Biochemist: How can a small helical binder cover a patch where greasy side chains lie among charged ones, without leaving buried charges unpaired? That is the problem on this Uma2 family endonuclease from Omnitrophica bacterium.

The target: MPVQTQPYGAFRAEDLLAPGMPEKFVEIIEGELVTMTPAGRFHNRVALRLHLLLSEFCGKRHGLDMGGDNEGFLIERRPDILLSPDASLFRRRPESESPWLEFAPEVAVEVLSPSNTPAEIAYKTAKYFQAGSEQVWIVDPEKRSLEFIHKDGRRVRVEGDEVAMGEGLAEGLEVDLKALFAKP

The 63-residue starting minibinder: MRERIEKILKNMPDVSEEDKERILSLLDTKTPEEVLEQFEEEGKAELFARVQFRVEIIEARRQ

Predicted structure:
Amino acid sequence: MPVQTQPYGAFRAEDLLAPGMPEKFVEIIEGELVTMTPAGRFHNRVALRLHLLLSEFCGKRHGLDMGGDNEGFLIERRPDILLSPDASLFRRRPESESPWLEFAPEVAVEVLSPSNTPAEIAYKTAKYFQAGSEQVWIVDPEKRSLEFIHKDGRRVRVEGDEVAMGEGLAEGLEVDLKALFAKP
Amino acid sequence: MRERIEKILKNMPDVSEEDKERILSLLDTKTPEEVLEQFEEEGKAELFARVQFRVEIIEARRQ
């Protein structure tokens, strides 16, 4: 049944498996299905560059994994919270039969677009940390900044043409902001 | 906006009555953005962000 007949706050991740349900650009926020608009071209370019950097980083190390912009993290049940960050970095876990990753990534990356609001970002950041994430990265293409937010509240913000240095799970990663935010 | 937030809070049984009353009291004199900033300064952003984001989700569906 593709129509929204669920009670307020009752939508579950398994409901996405029904015929006619969207396969992309969806999240579940405390039992509410939320559909997202496709991001603009520059946002997608920045996200792709991050994916490349994370993929190369993981390829040189053991036991690390990364997720792209459509990887779903089912971090809470009843009500369900299914988040799909723009990128993620996490310790590899054993394979599972679940269609979604049923844990919070150690690092969740959000690339801001005009549709994001401060309340949305604050909410998701808190939920990632509550579910066990160690860092949330806020990438702002408009301001040309990268902010590492740590679980203990410490924030490290890098702007402009500088090189952001990863910490914790991302130690050894270098993010050249000039290259990350380059325009064609 | 206060009325919409009050209605949302009624449907959040896991939020204490003390917290509901504080949020509504702050909204008598502050914008939602100001209230979020205040909670962020206190290290308690999640409570208000949850309520405000829920309003945003509901209002987007009416479009």

Structural biologist: It must match both shape and charge. Every structure and outcome here is computed, with no affinity measurements behind it.

Biochemist: In the binder, N11 grazes target Y8, E18 has no steady contact, Q52 rests on target A119, and R61 pairs with target E32. Is the binder improved by N11S, E18A, Q52A and R61K?

Structural biologist: It appears so in the predictions, making this the working design. K61 keeps the salt bridge and a hydrogen bond to target L33's backbone, while binder R54 gains one to target P7's backbone. No single mutation can take the credit.

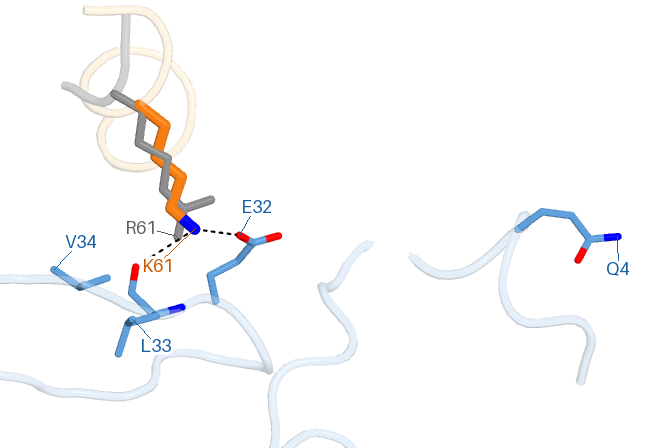
R61K near target E32 and L33, with the old side chain gray, the new orange and target residues blue. Here and below, any dashes link polar atoms that lie close in one sampled model; the text follows the consensus of the predictions, so the two can differ.

Biochemist: Binder S11 and M12 lie by target P7. On helix 4, A49 sits against target A122 and Y123, and E56 hydrogen-bonds to target T117. Would S11D, M12F, A49G and E56L help or hurt?

Structural biologist: Hurt badly, by prediction. No reliable complex emerges. Glycine may loosen the helix, and leucine cannot make that hydrogen bond.

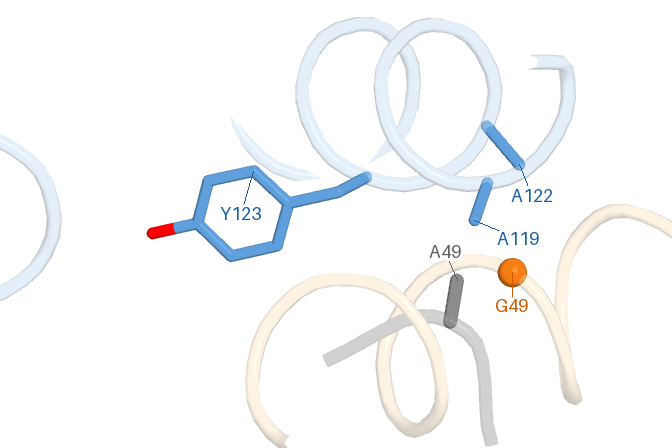
A49G beside target A119, A122 and Y123.

Biochemist: Binder I8, on helix 1, has no steady contact, and E33, on helix 3, grazes target P118. Would I8M with E33D make a stronger or weaker candidate?

Structural biologist: Stronger, the predictions suggest, so both carry forward. The contacts are essentially unchanged and don't explain the gain.

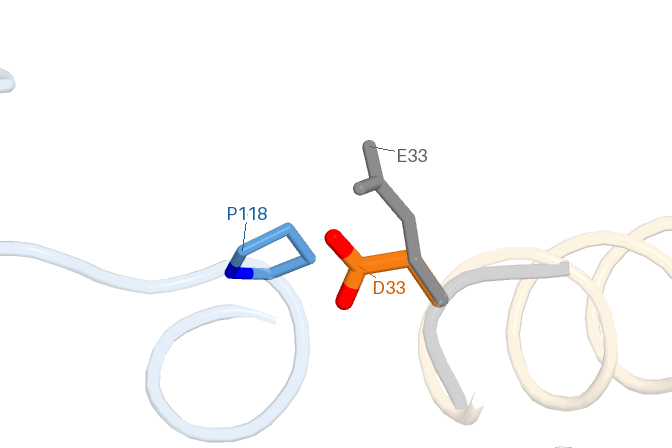
E33D beside target P118.

Biochemist: Binder L36 and, faintly, E40 meet target A122; E46 hydrogen-bonds to target Q130; F53 nestles among target I29, A119, E120 and Y123. Is binding lost with L36R, E40N, E46Q and F53Y?

Structural biologist: Yes, predicted binding declines sharply. The binder shifts, and although Y53 keeps its neighbours, the other three lose most or all contact. Putting a charge on leucine's nonpolar resting place may contribute.

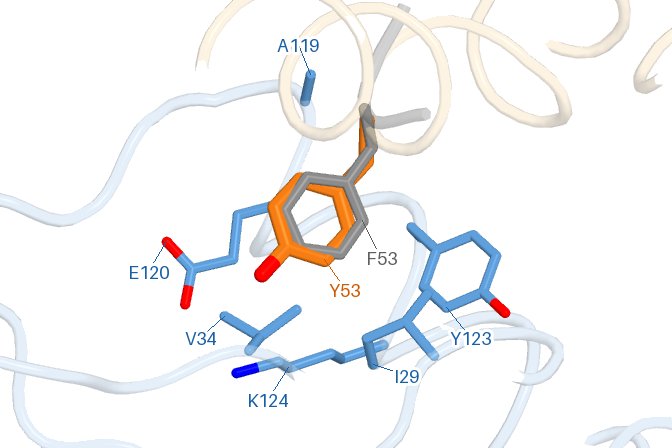
F53Y among target I29, E120, Y123 and K124.

Biochemist: Binder loop residue P13 brushes target T5 and P7, while R54 engages target P7, Y8 and E32. P13E and R54M, plus F53Q in that central niche: keep or toss?

Structural biologist: Toss; modelled binding is far worse, with no dependable placement. Losing both an aromatic ring and a salt bridge is a plausible cause.

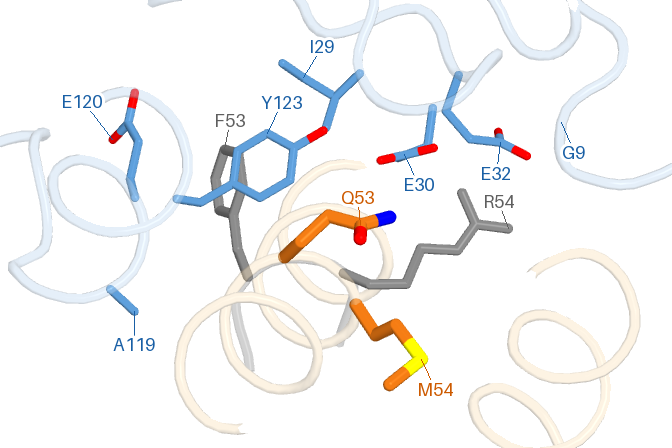
F53Q and R54M near target I29, E32 and Y123.

Biochemist: Binder E46 touches target A126 and Q130, and A52 just reaches target A119. Would I regret ordering E46G with A52I?

Structural biologist: Probably; predicted binding gets worse. I52 does settle against target A119, but G46 loses the hydrogen bond and most of its packing, and may destabilize helix 4.

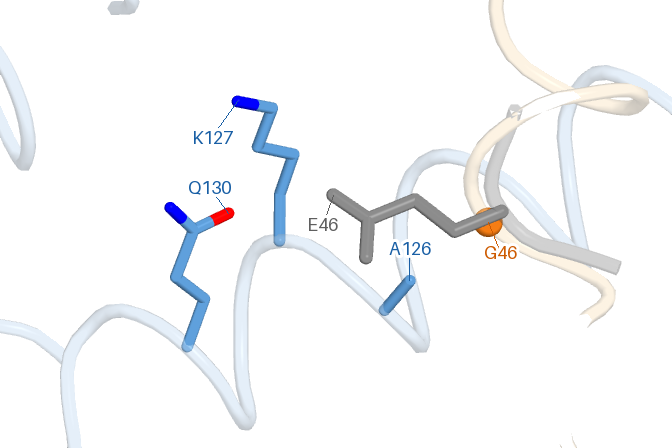
E46G beside target A126, K127 and Q130.

Biochemist: Binder S11 skims target T5 through P7, R54 pairs with target E32, and E56 bonds to target T117. Is the binder improved by S11H, R54Y and E56Y?

Structural biologist: It appears not; computed binding worsens greatly, leaving no trustworthy arrangement. The tyrosines probably cannot reproduce those polar links.

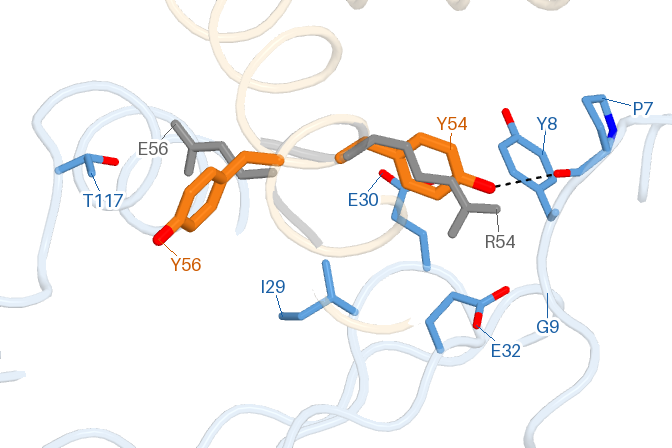
R54Y and E56Y near target P7, E32 and T117.

Biochemist: Binder P13, E40 and A52 touch the target only lightly, whereas R54 holds target P7 and E32. Would P13H, E40P, A52M and R54A help or hurt?

Structural biologist: They are predicted to hurt severely. The mutant docks differently, with H13 on target Q130 and A54 on target Y123. Proline may disrupt helix 3, and losing arginine may remove an orienting anchor.

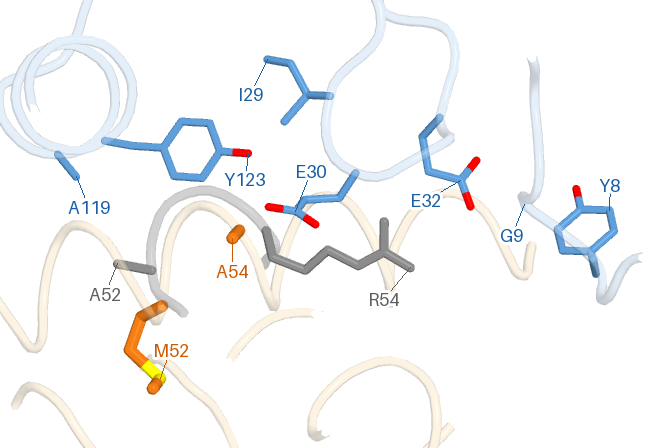
R54A and A52M near target E32, A119 and Y123.

Biochemist: Take just binder F53, against target I29 and Y123, and R54, paired with target E32. Would F53M with R54H be stronger or weaker?

Structural biologist: Much weaker, the predictions say, with no convincing complex. Methionine lacks the flat ring, and histidine is shorter than arginine and mostly neutral; either could matter.

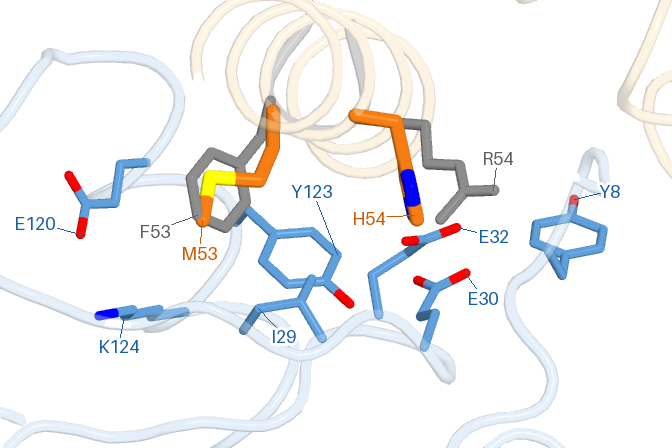
F53M and R54H near target I29, E32 and Y123.

Biochemist: Binder D33 and E40 graze target P118 and A122 respectively, E56 bonds to target T117, and I57 covers target I29 and V34. Is binding lost with D33V, E40M, E56L and I57F?

Structural biologist: Yes, modelled binding falls steeply, and the binder's placement is uncertain. Leucine forfeits the hydrogen bond, and phenylalanine may crowd the target's strands.

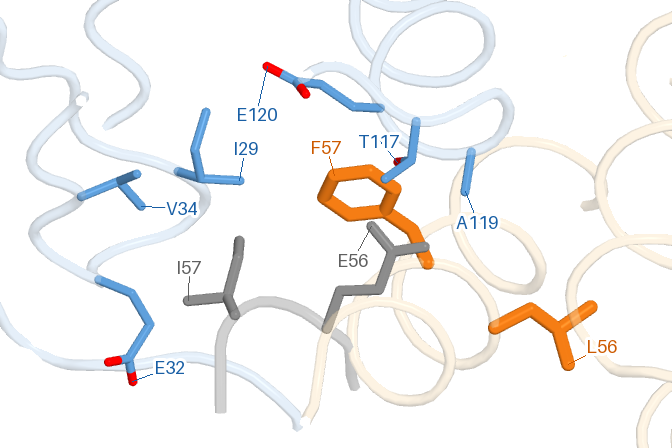
I57F and E56L, laid onto the working design's pose, near target I29, V34 and T117.

Biochemist: Back to binder E46 on target A126 and Q130, A52 near target A119, and F53 in its niche. E46W, A52I and F53M: keep or toss?

Structural biologist: Toss; expected binding drops greatly. Yet W46 spreads over the target helix, I52 meets target A119, and M53 keeps the ring's neighbours, so the contacts don't explain it. Perhaps methionine fills the niche less well.

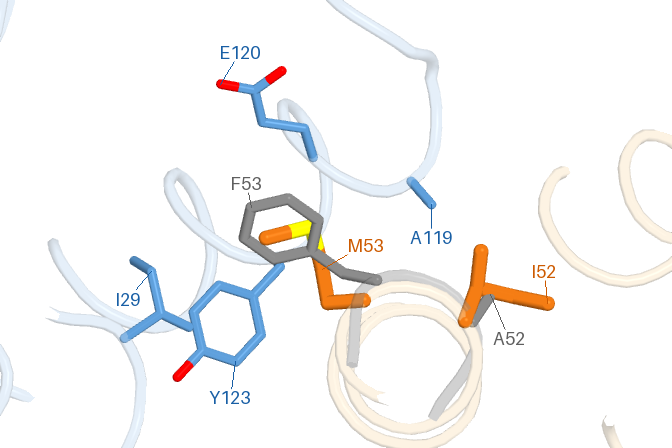
F53M and A52I near target I29, A119 and Y123.

Biochemist: Binder A49 and F53 both lie against target Y123. Would I regret ordering A49Y with F53W?

Structural biologist: Probably; predicted binding is far worse, with no credible docking. These larger rings may not fit where the helices meet.

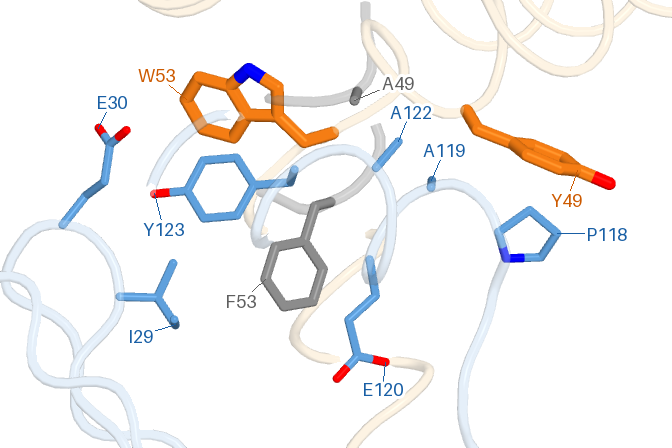
F53W and A49Y near target I29, A122 and Y123.

Biochemist: Binder S11 skims target P7, E46 bonds to target Q130, and R50 touches target Y123 and pairs with target E30. Is the binder improved by S11R, E46F and R50K?

Structural biologist: It appears not; predicted binding is about the same, so the working design stays. R11 bonds to target Q6's backbone and F46 lies on target Y123, A126 and K127, perhaps offsetting the lost hydrogen bond and salt bridge.

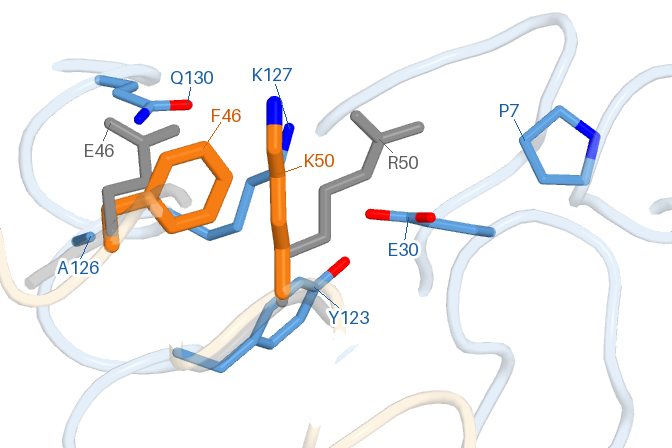
E46F and R50K near target E30, Y123 and K127.

Biochemist: Binder Q38, on helix 3, and V55, on helix 4, have no steady contact, while I58 brushes target E32. Would Q38V, V55A and I58A help or hurt?

Structural biologist: Help, by prediction, and all three join the working design. None holds the target itself, but binder D33 now rests on target P118, A49 regains target A119, and R54 switches from target E32 to E30. Alanine may favor helix 4 or let it settle differently.

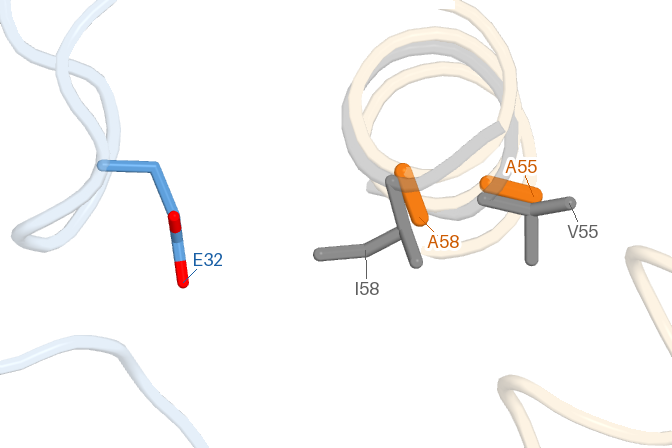
I58A and V55A with target E32.

Biochemist: Binder E46 now pairs with target K127 and R54 with target E30; L47 has no steady contact. Would E46G, L47I and R54E make a stronger or weaker candidate?

Structural biologist: Far weaker, as modelled. G46 loses its polar links and E54 sits close to target E30, where like charges probably repel.

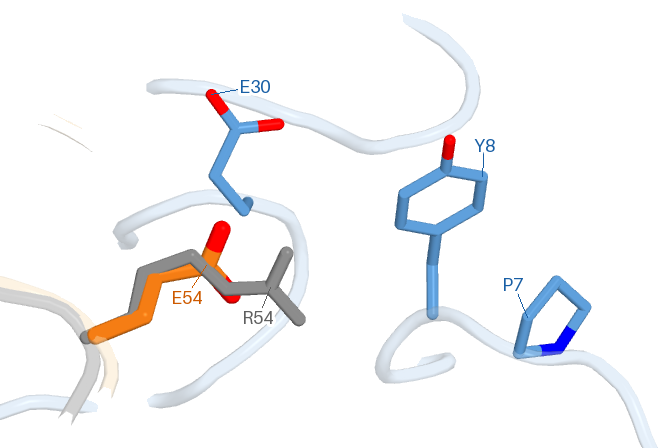
R54E near target P7, Y8 and E30.

Biochemist: Which design comes out best overall?

Structural biologist: The one carrying I8M, N11S, E18A, E33D, Q38V, Q52A, V55A, I58A and R61K. It is predicted to bind far better than the start, with a confidently modelled interface.

Its sequence: MRERIEKMLKSMPDVSEADKERILSLLDTKTPDEVLEVFEEEGKAELFARVAFRAEIAEAKRQ

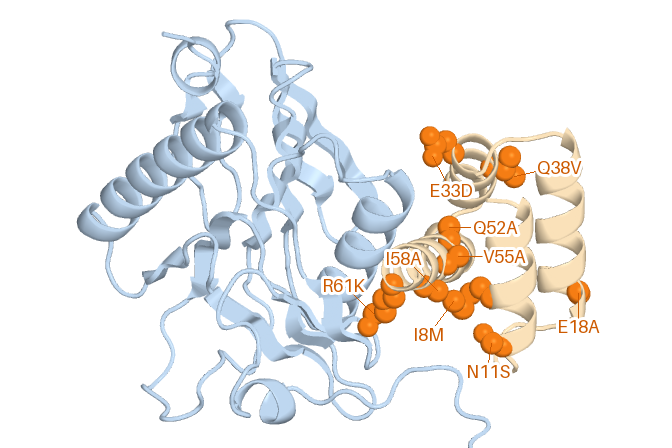
The final complex, target pale blue and binder pale orange, with side chains that differ from the start as orange spheres.

Biochemist: So what does this target want from a binder?

Structural biologist: The predictions favor a nonpolar stripe on helix 4: small A49 against target A119, A122 and Y123, F53 between target I29 and Y123, and I57 on target I29 and V34. From helix 3, L36 covers target P118 and A122.

Around that, they favor complementary polar groups: binder R50 and R54 for target E30, K61 for target E32, E56 for target T117, and E46 for target K127 and Q130. Positions 46 and 50 show some latitude, accepting phenylalanine and lysine in one mutant.

The predicted gains come from conservative or peripheral mutations. Every mutant replacing binder A49, F53, R54 or E56 fares much worse, though always alongside other mutations, so individual blame is inferred. The predictions argue against extra bulk in the central stripe, glycine or proline in the contacting helices, and an acid facing target E30.